Target, a DUF7723 family protein from an uncultured Treponema sp.: MLDVTKIADEADVIISGFAVKKKEDGFYVYNLNNAEGVALFTKDEILVETNMDDIELAMAQKTLTEGKKYIGAEQNA

Starting nanobody: DVQLVESGGGLVQPGGSLRLSCAYSTDILGISSVDWYRQAPGKERELVAGISWDLITGADSTNYADSVKGRFTISRDSAKNTVYLQMNSLKPEDTAVYYCNALYKTYYSSDNYWGQGTQVTVSS

The predicted pose of the binder on its target:
Amino acid sequence: MLDVTKIADEADVIISGFAVKKKEDGFYVYNLNNAEGVALFTKDEILVETNMDDIELAMAQKTLTEGKKYIGAEQNA
Amino acid sequence: DVQLVESGGGLVQPGGSLRLSCAYSTDILGISSVDWYRQAPGKERELVAGISWDLITGADSTNYADSVKGRFTISRDSAKNTVYLQMNSLKPEDTAVYYCNALYKTYYSSDNYWGQGTQVTVSS
Repeated sequence: MLDVTKIADEADVIISGFAVKKKEDGFYVYNLNNAEGVALFTKDEILVETNMDDIELAMAQKTLTEGKKYIGAEQNA
Repeated sequence: DVQLVESGGGLVQPGGSLRLSCAYSTDILGISSVDWYRQAPGKERELVAGISWDLITGADSTNYADSVKGRFTISRDSAKNTVYLQMNSLKPEDTAVYYCNALYKTYYSSDNYWGQGTQVTVSS
């Protein structure tokens, strides 16, 4: 069970209950609606691993695509 | 590009201890296991210890060769992207070059990557 409060607080963006966190190694997408779903993506947005079914994963992928526009700025720029 | 850097090797007396480190790339998501192998001169490379983990839950699983059980301990510090091999009660027969090997995987593919090795010498 995900710590929804912590994930939401630390997320870079949340869209429709899906939280995206950009880390040095890739993107971490969490489904806050069910407090369970996780999908891990490389920096090139290649799926690494997930516990989501196809429908949930499609929503996570859409969230990543839409959300990264808001988190693409360089931290050190 | 997966990179592995071993460190911690050296010369030690029988009965001594060493701690090996295998630092793996911090900017690549998909490393899910690290094994330590060793190769003594004139011998085949052999598995020493391995640790694997679930990328979502973080749960670890370890295994050891019979020749090192009770003397060596493998562990991981996920925050530092480093796997350790604590080697206690070292014997002359532990003398070898030690290599780490990492499994990198995505949903679609997997590959193994090797470090360059670190020498461990157990001698009086």

The site comprised target strand residues, including Y28, V38, L40 and V48 to T50, and loops bearing E24, D25, K43, I46 and L47. The binder's CDR1 lay near E24 and K43, CDR2 near E49, and CDR3 along I46 to V48. Both chains are numbered sequentially, not by an antibody scheme. All structures and outcomes here were computed, and none was measured in a lab.

Mutating D to L at position 27 was predicted to be very unfavorable relative to the starting design. Binder D27 had rested against target E24 and made a salt bridge and a backbone hydrogen bond with K43. Leucine cannot pair with lysine's charge, and the mutant could not be placed reliably.

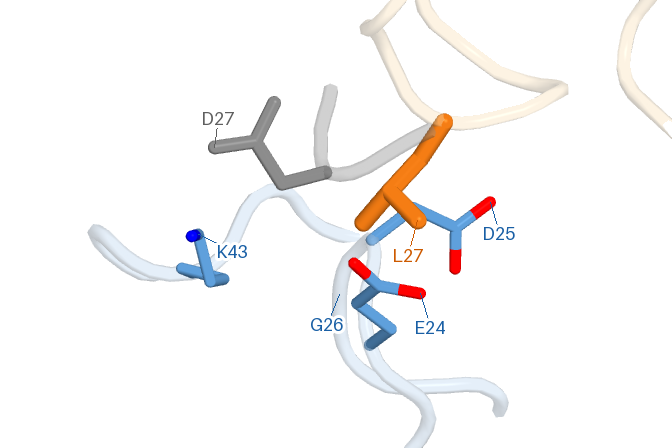
D to L at position 27, overlaid on the earlier pose near target E24 and K43, with the old side chain gray, the new one orange and target residues blue. Only one of the repeated predictions is pictured each time, with dashes for its possible hydrogen bonds; the text follows the consensus of the predictions, so the two can differ.

The mutant with D to S at position 54 was predicted to grip more tightly. The aspartate had sat near target E49, whereas serine hydrogen-bonded to it, probably replacing repulsion with attraction. Binder L55 also gained a backbone hydrogen bond to E49, though I56 lost contact with target N51. This became the best design so far.

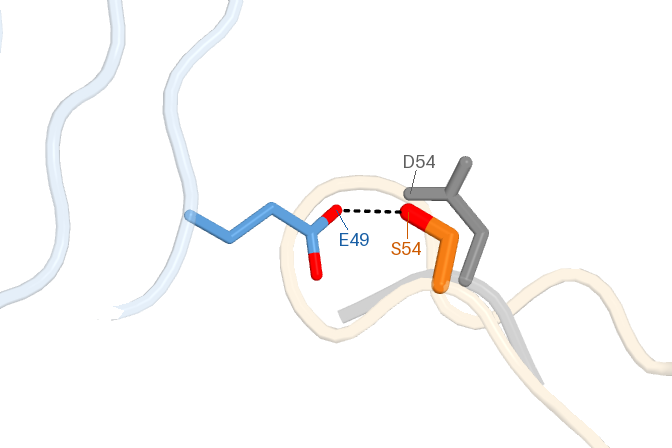
D to S at position 54, beside target E49.

Per the model, L to F at position 29 with Y to E at position 104 probably lowered affinity greatly. Binder L29 had paired backbones with target D25 and nestled against D25, Y28 and L40, while Y104 only grazed target T42. No dependable pose emerged to separate the two effects.

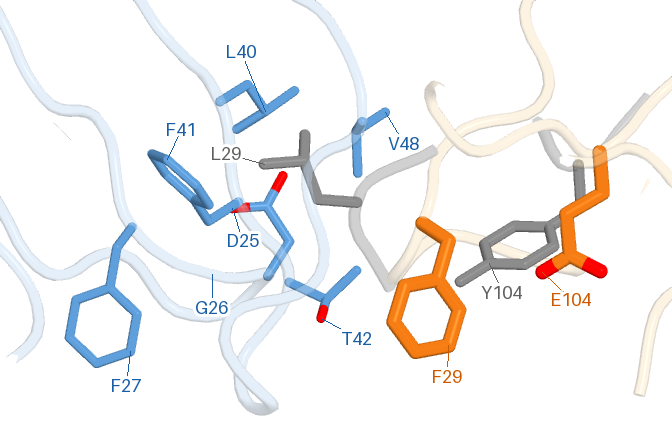
L to F at position 29 and Y to E at position 104, near target D25, L40 and T42.

On the prediction, D to E at position 27 with L to H at position 55 would weaken binding. The longer acid lost target K43 and sat near the like-charged E24. Histidine kept the backbone bond to target E49 and added contact with L40, but binder L29 and Y107 lost backbone bonds to target D25 and V48, respectively.

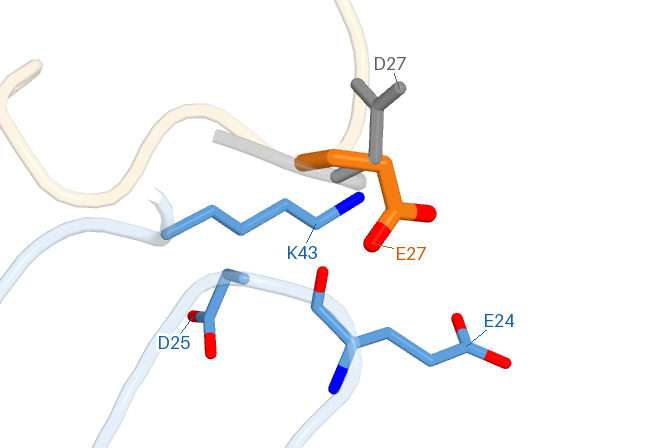
D to E at position 27, near target E24, D25 and K43.

For L to M at position 55 with T to R at position 106, the computed verdict was an impaired binder. Methionine kept the bond to target E49 and reached V48, and arginine leaned on I46 as threonine had. Binder D27 lost contact with target E24, but these small shifts offered no clear explanation.

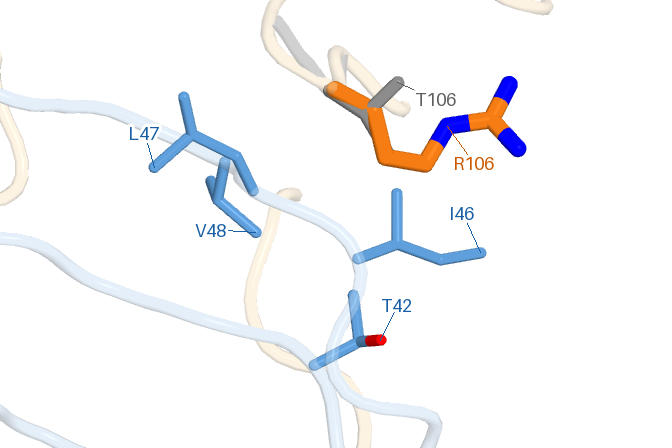
T to R at position 106, near target I46, L47 and V48.

The mutant carrying S to Y at position 54 and Y to W at position 107 was predicted to outperform the best design so far. Tyrosine 54 gave up the hydrogen bond to target E49. Tryptophan kept the packing and backbone bond with target L47, lost the bond with V48, and reached T50. Binder L55 now packed against target L40 and E49, and I56 gained a backbone bond to E49. Broader packing may explain the gain, though neither mutation was tested alone. Both were carried forward.

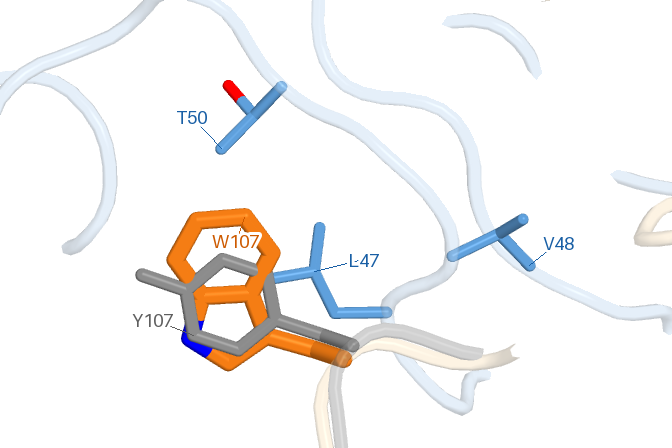
Y to W at position 107, beside target L47, V48 and T50.

Combining L to Y at position 29 with I to V at position 56 was modelled as very unfavorable for binding. Binder L29 had lain against target D25 and Y28, and I56 had covered V38, L40, E49 and T50. A bulkier ring or a shorter branch could have spoiled either fit, but the pose was too uncertain to tell.

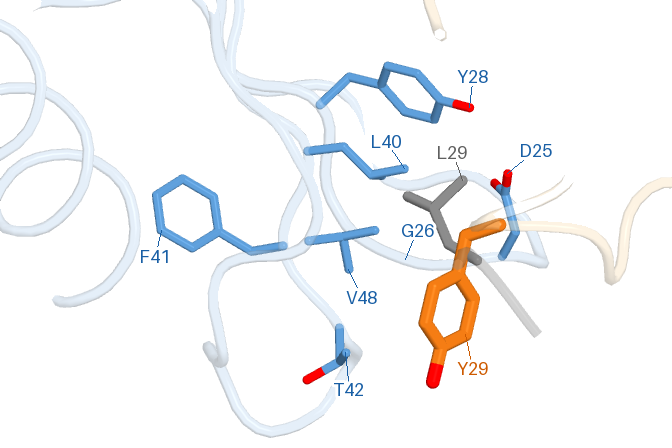
L to Y at position 29, near target D25, Y28 and L40.

With I to N at position 28 and Y to H at position 54, the predicted grip was much looser. Where isoleucine had brushed target D25, asparagine met T42 and hydrogen-bonded to the K43 backbone. Histidine, like tyrosine, only skimmed E49. The new bond apparently did not offset binder D27 losing target E24 and L55 losing both L40 and its bond to E49.

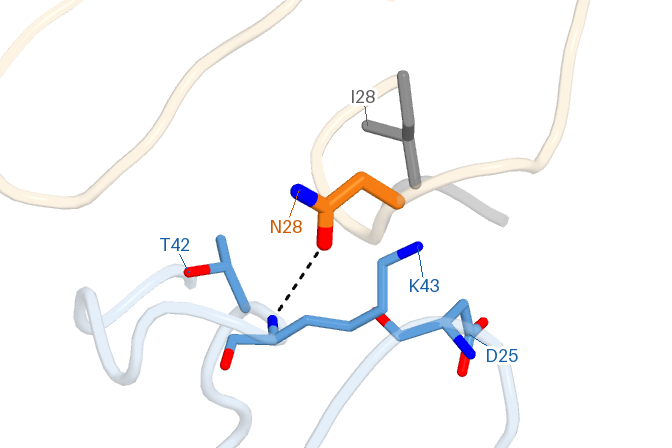
I to N at position 28, near target D25, T42 and K43.

According to the model, D to A at position 27 probably reduced affinity. Alanine lost both links to target K43 and only grazed E24 and D25, although binder L29 regained target L40. The drop was milder than with leucine, suggesting that both charge and fit mattered here.

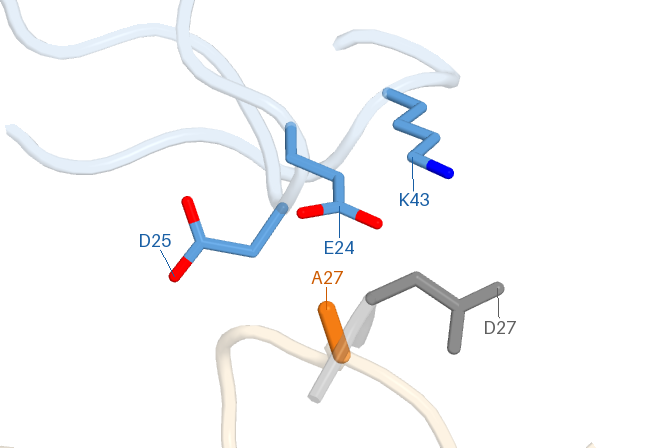
D to A at position 27, near target E24, D25 and K43.

L to Y at position 29 with G to W at position 30 was expected to make binding far weaker. Tyrosine touched target E24 and D25 but lost Y28 and the backbone pairing with D25. Tryptophan, replacing a glycine that hardly met the target, bonded to the D25 backbone and spread over D25, Y28, L40, T42 and V48. Binder D27 lost its salt bridge, so the added bulk seemingly displaced more useful contacts.

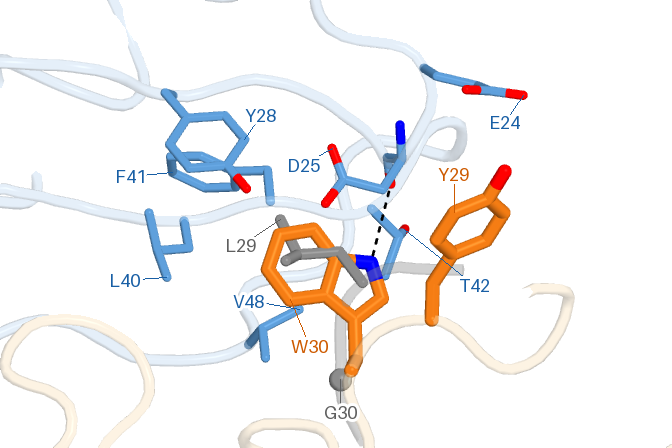
G to W at position 30 and L to Y at position 29, near target D25, Y28, L40 and V48.

For K to G at position 105 with Y to S at position 108, the predicted result was a greatly impaired binder. Position 105 scarcely met target V48 either way, but serine gave up tyrosine's packing on I46. The binder's D27 salt bridge and L55 packing on target E49 also disappeared. Lost hydrophobic cover or a floppier CDR3 could have contributed.

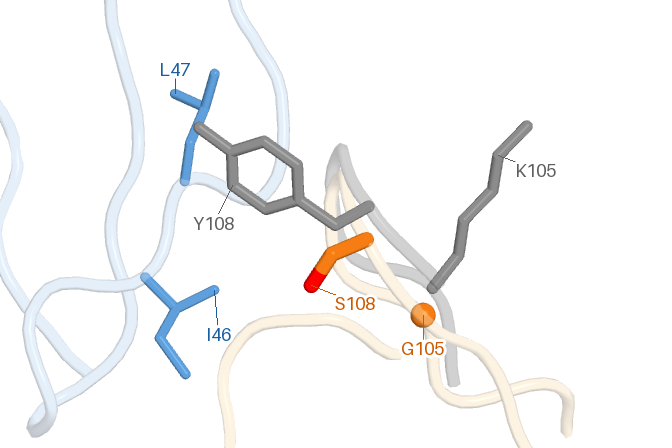
Y to S at position 108 and K to G at position 105, with target I46 and L47.

The mutant carrying L to V at position 29 and Y to D at position 108 fell far below the best design so far in predicted binding. Valine kept the backbone pairing with target D25 but missed Y28, and aspartate made little contact with the hydrophobic I46. Binder D27 also lost its salt bridge, and W107 lost target T50.

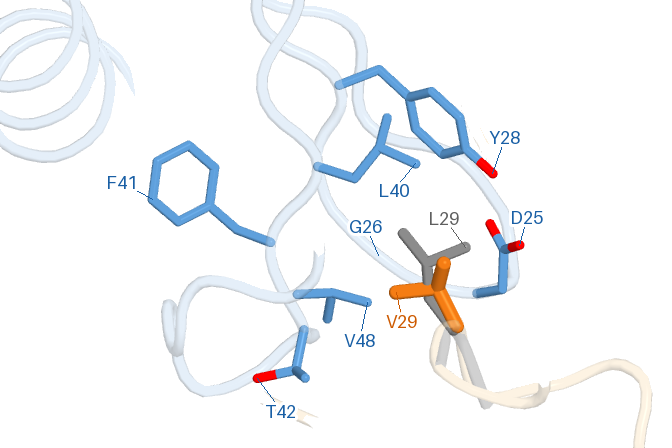
L to V at position 29, near target D25, Y28 and L40.

Pairing D to Y at position 27 with L to N at position 55 was computed to be strongly unfavorable. It removed the charge that met target K43 and put a polar amide where leucine had packed against L40 and E49. No reliable pose showed which mattered more.

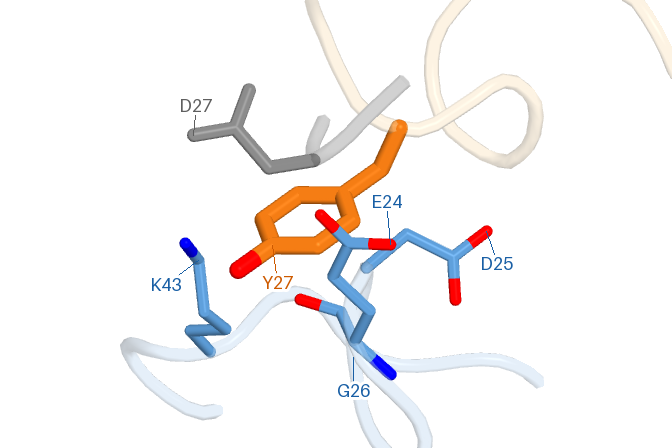
D to Y at position 27, overlaid on the earlier pose near target E24 and K43.

The mutant with T to V at position 26 and L to H at position 29 was expected to grip far less tightly. Threonine had only brushed target E24 and D25, so losing leucine's packing on D25 and Y28 was the likelier cause, though the mutant's placement was uncertain.

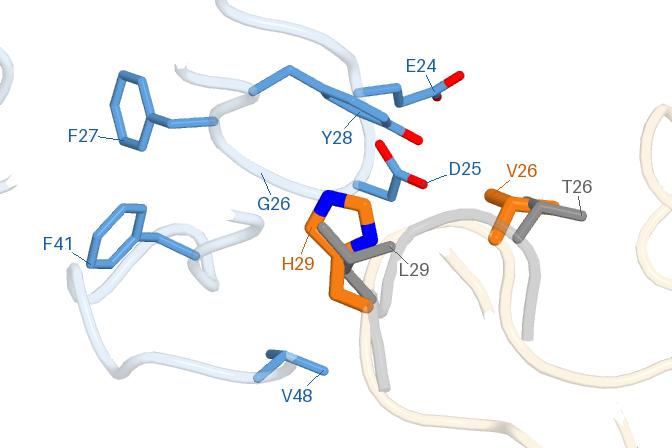
L to H at position 29 and T to V at position 26, near target E24, D25 and Y28.

In the model, L to A at position 29 probably cut affinity sharply. Alanine kept the backbone pairing with target D25 and touched L40, but lost Y28. Binder T26 gained a hydrogen bond to target E24, while the D27 salt bridge and some CDR2 packing vanished. Leucine's side chain thus seemed to help seat the wider interface.

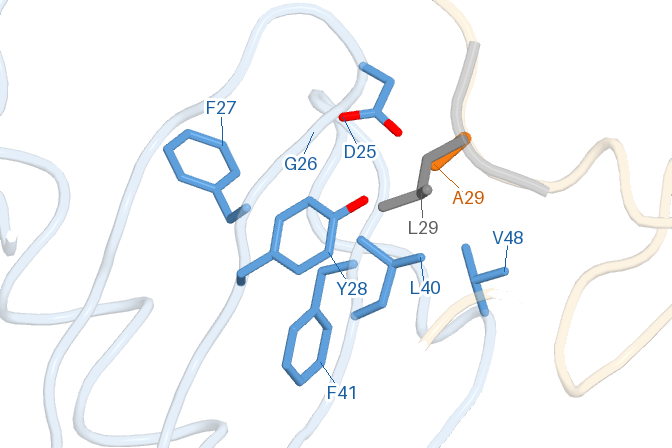
L to A at position 29, near target D25, Y28 and L40.

G to S at position 30 was predicted to make binding much weaker. Serine pressed on target V48, which glycine had only grazed, and binder L29 reached target L40 and F41. However, binder D27 lost its E24 contact and backbone bond to K43, and L55 lost packing on E49. Even a small side chain may have altered the loop's shape.

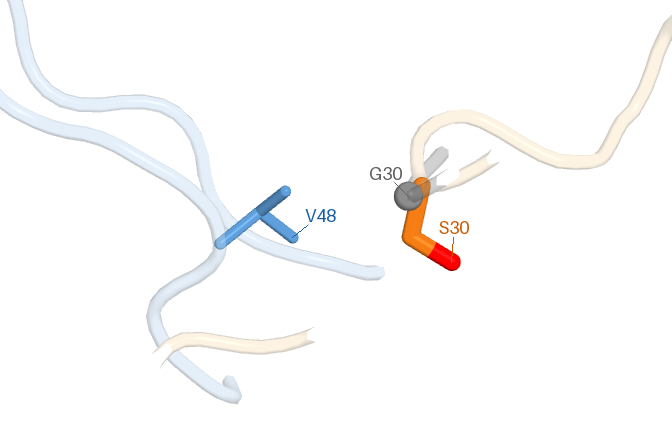
G to S at position 30, beside target V48.

For L to N at position 29, the computed verdict was a severely impaired binder, with no dependable pose. Asparagine is close to leucine in size but polar, so it probably could not reproduce the packing against target D25 and Y28.

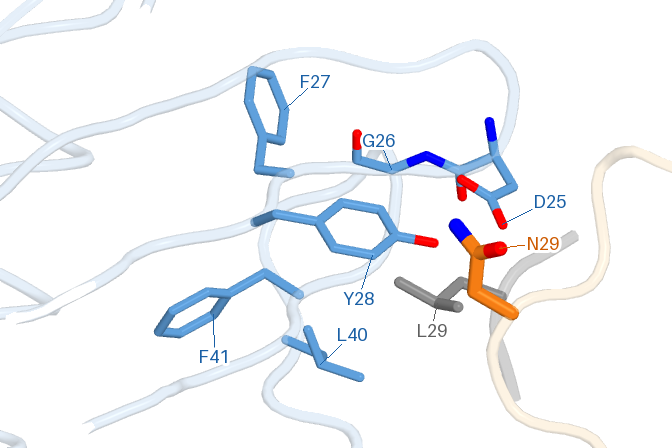
L to N at position 29, overlaid on the earlier pose near target D25, Y28 and L40.

The best design overall carried D to Y at position 54 (by way of serine) and Y to W at position 107. It was predicted to bind far better than the start, with a confidently modelled interface.

Its sequence: DVQLVESGGGLVQPGGSLRLSCAYSTDILGISSVDWYRQAPGKERELVAGISWYLITGADSTNYADSVKGRFTISRDSAKNTVYLQMNSLKPEDTAVYYCNALYKTWYSSDNYWGQGTQVTVSS

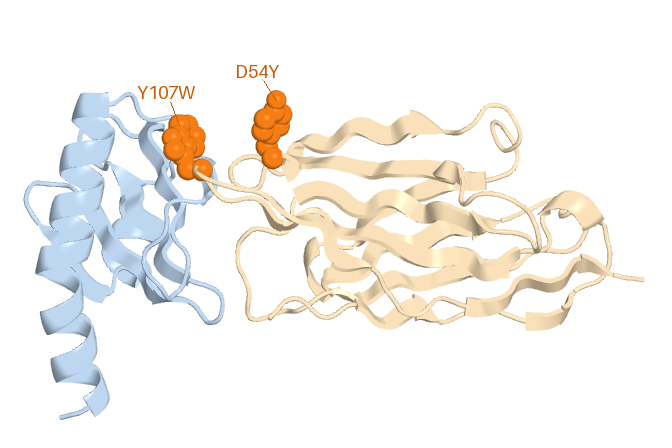
The final complex, with the target pale blue, the binder pale orange and side chains that differ from the start as orange spheres.

In CDR1, the predictions favored aspartate at binder position 27 to pair with target K43, leucine at 29 against D25 and Y28, and glycine at 30. Every mutant that altered these fared worse, even when it added contacts. In CDR2, they favored L55 and I56, whose hydrophobic side chains covered the target around L40 while their backbones bonded to E49, and a neutral serine or tyrosine at 54. In CDR3, they favored W107 along target L47 and T50, with T106 and the aromatic Y108 on I46. The evidence for 55, 56 and CDR3 came only from paired mutations. The changes to avoid, on these predictions, were an acid at 54 beside target E49, a small polar residue at 108, and anything that pulled CDR1 off target D25 and K43.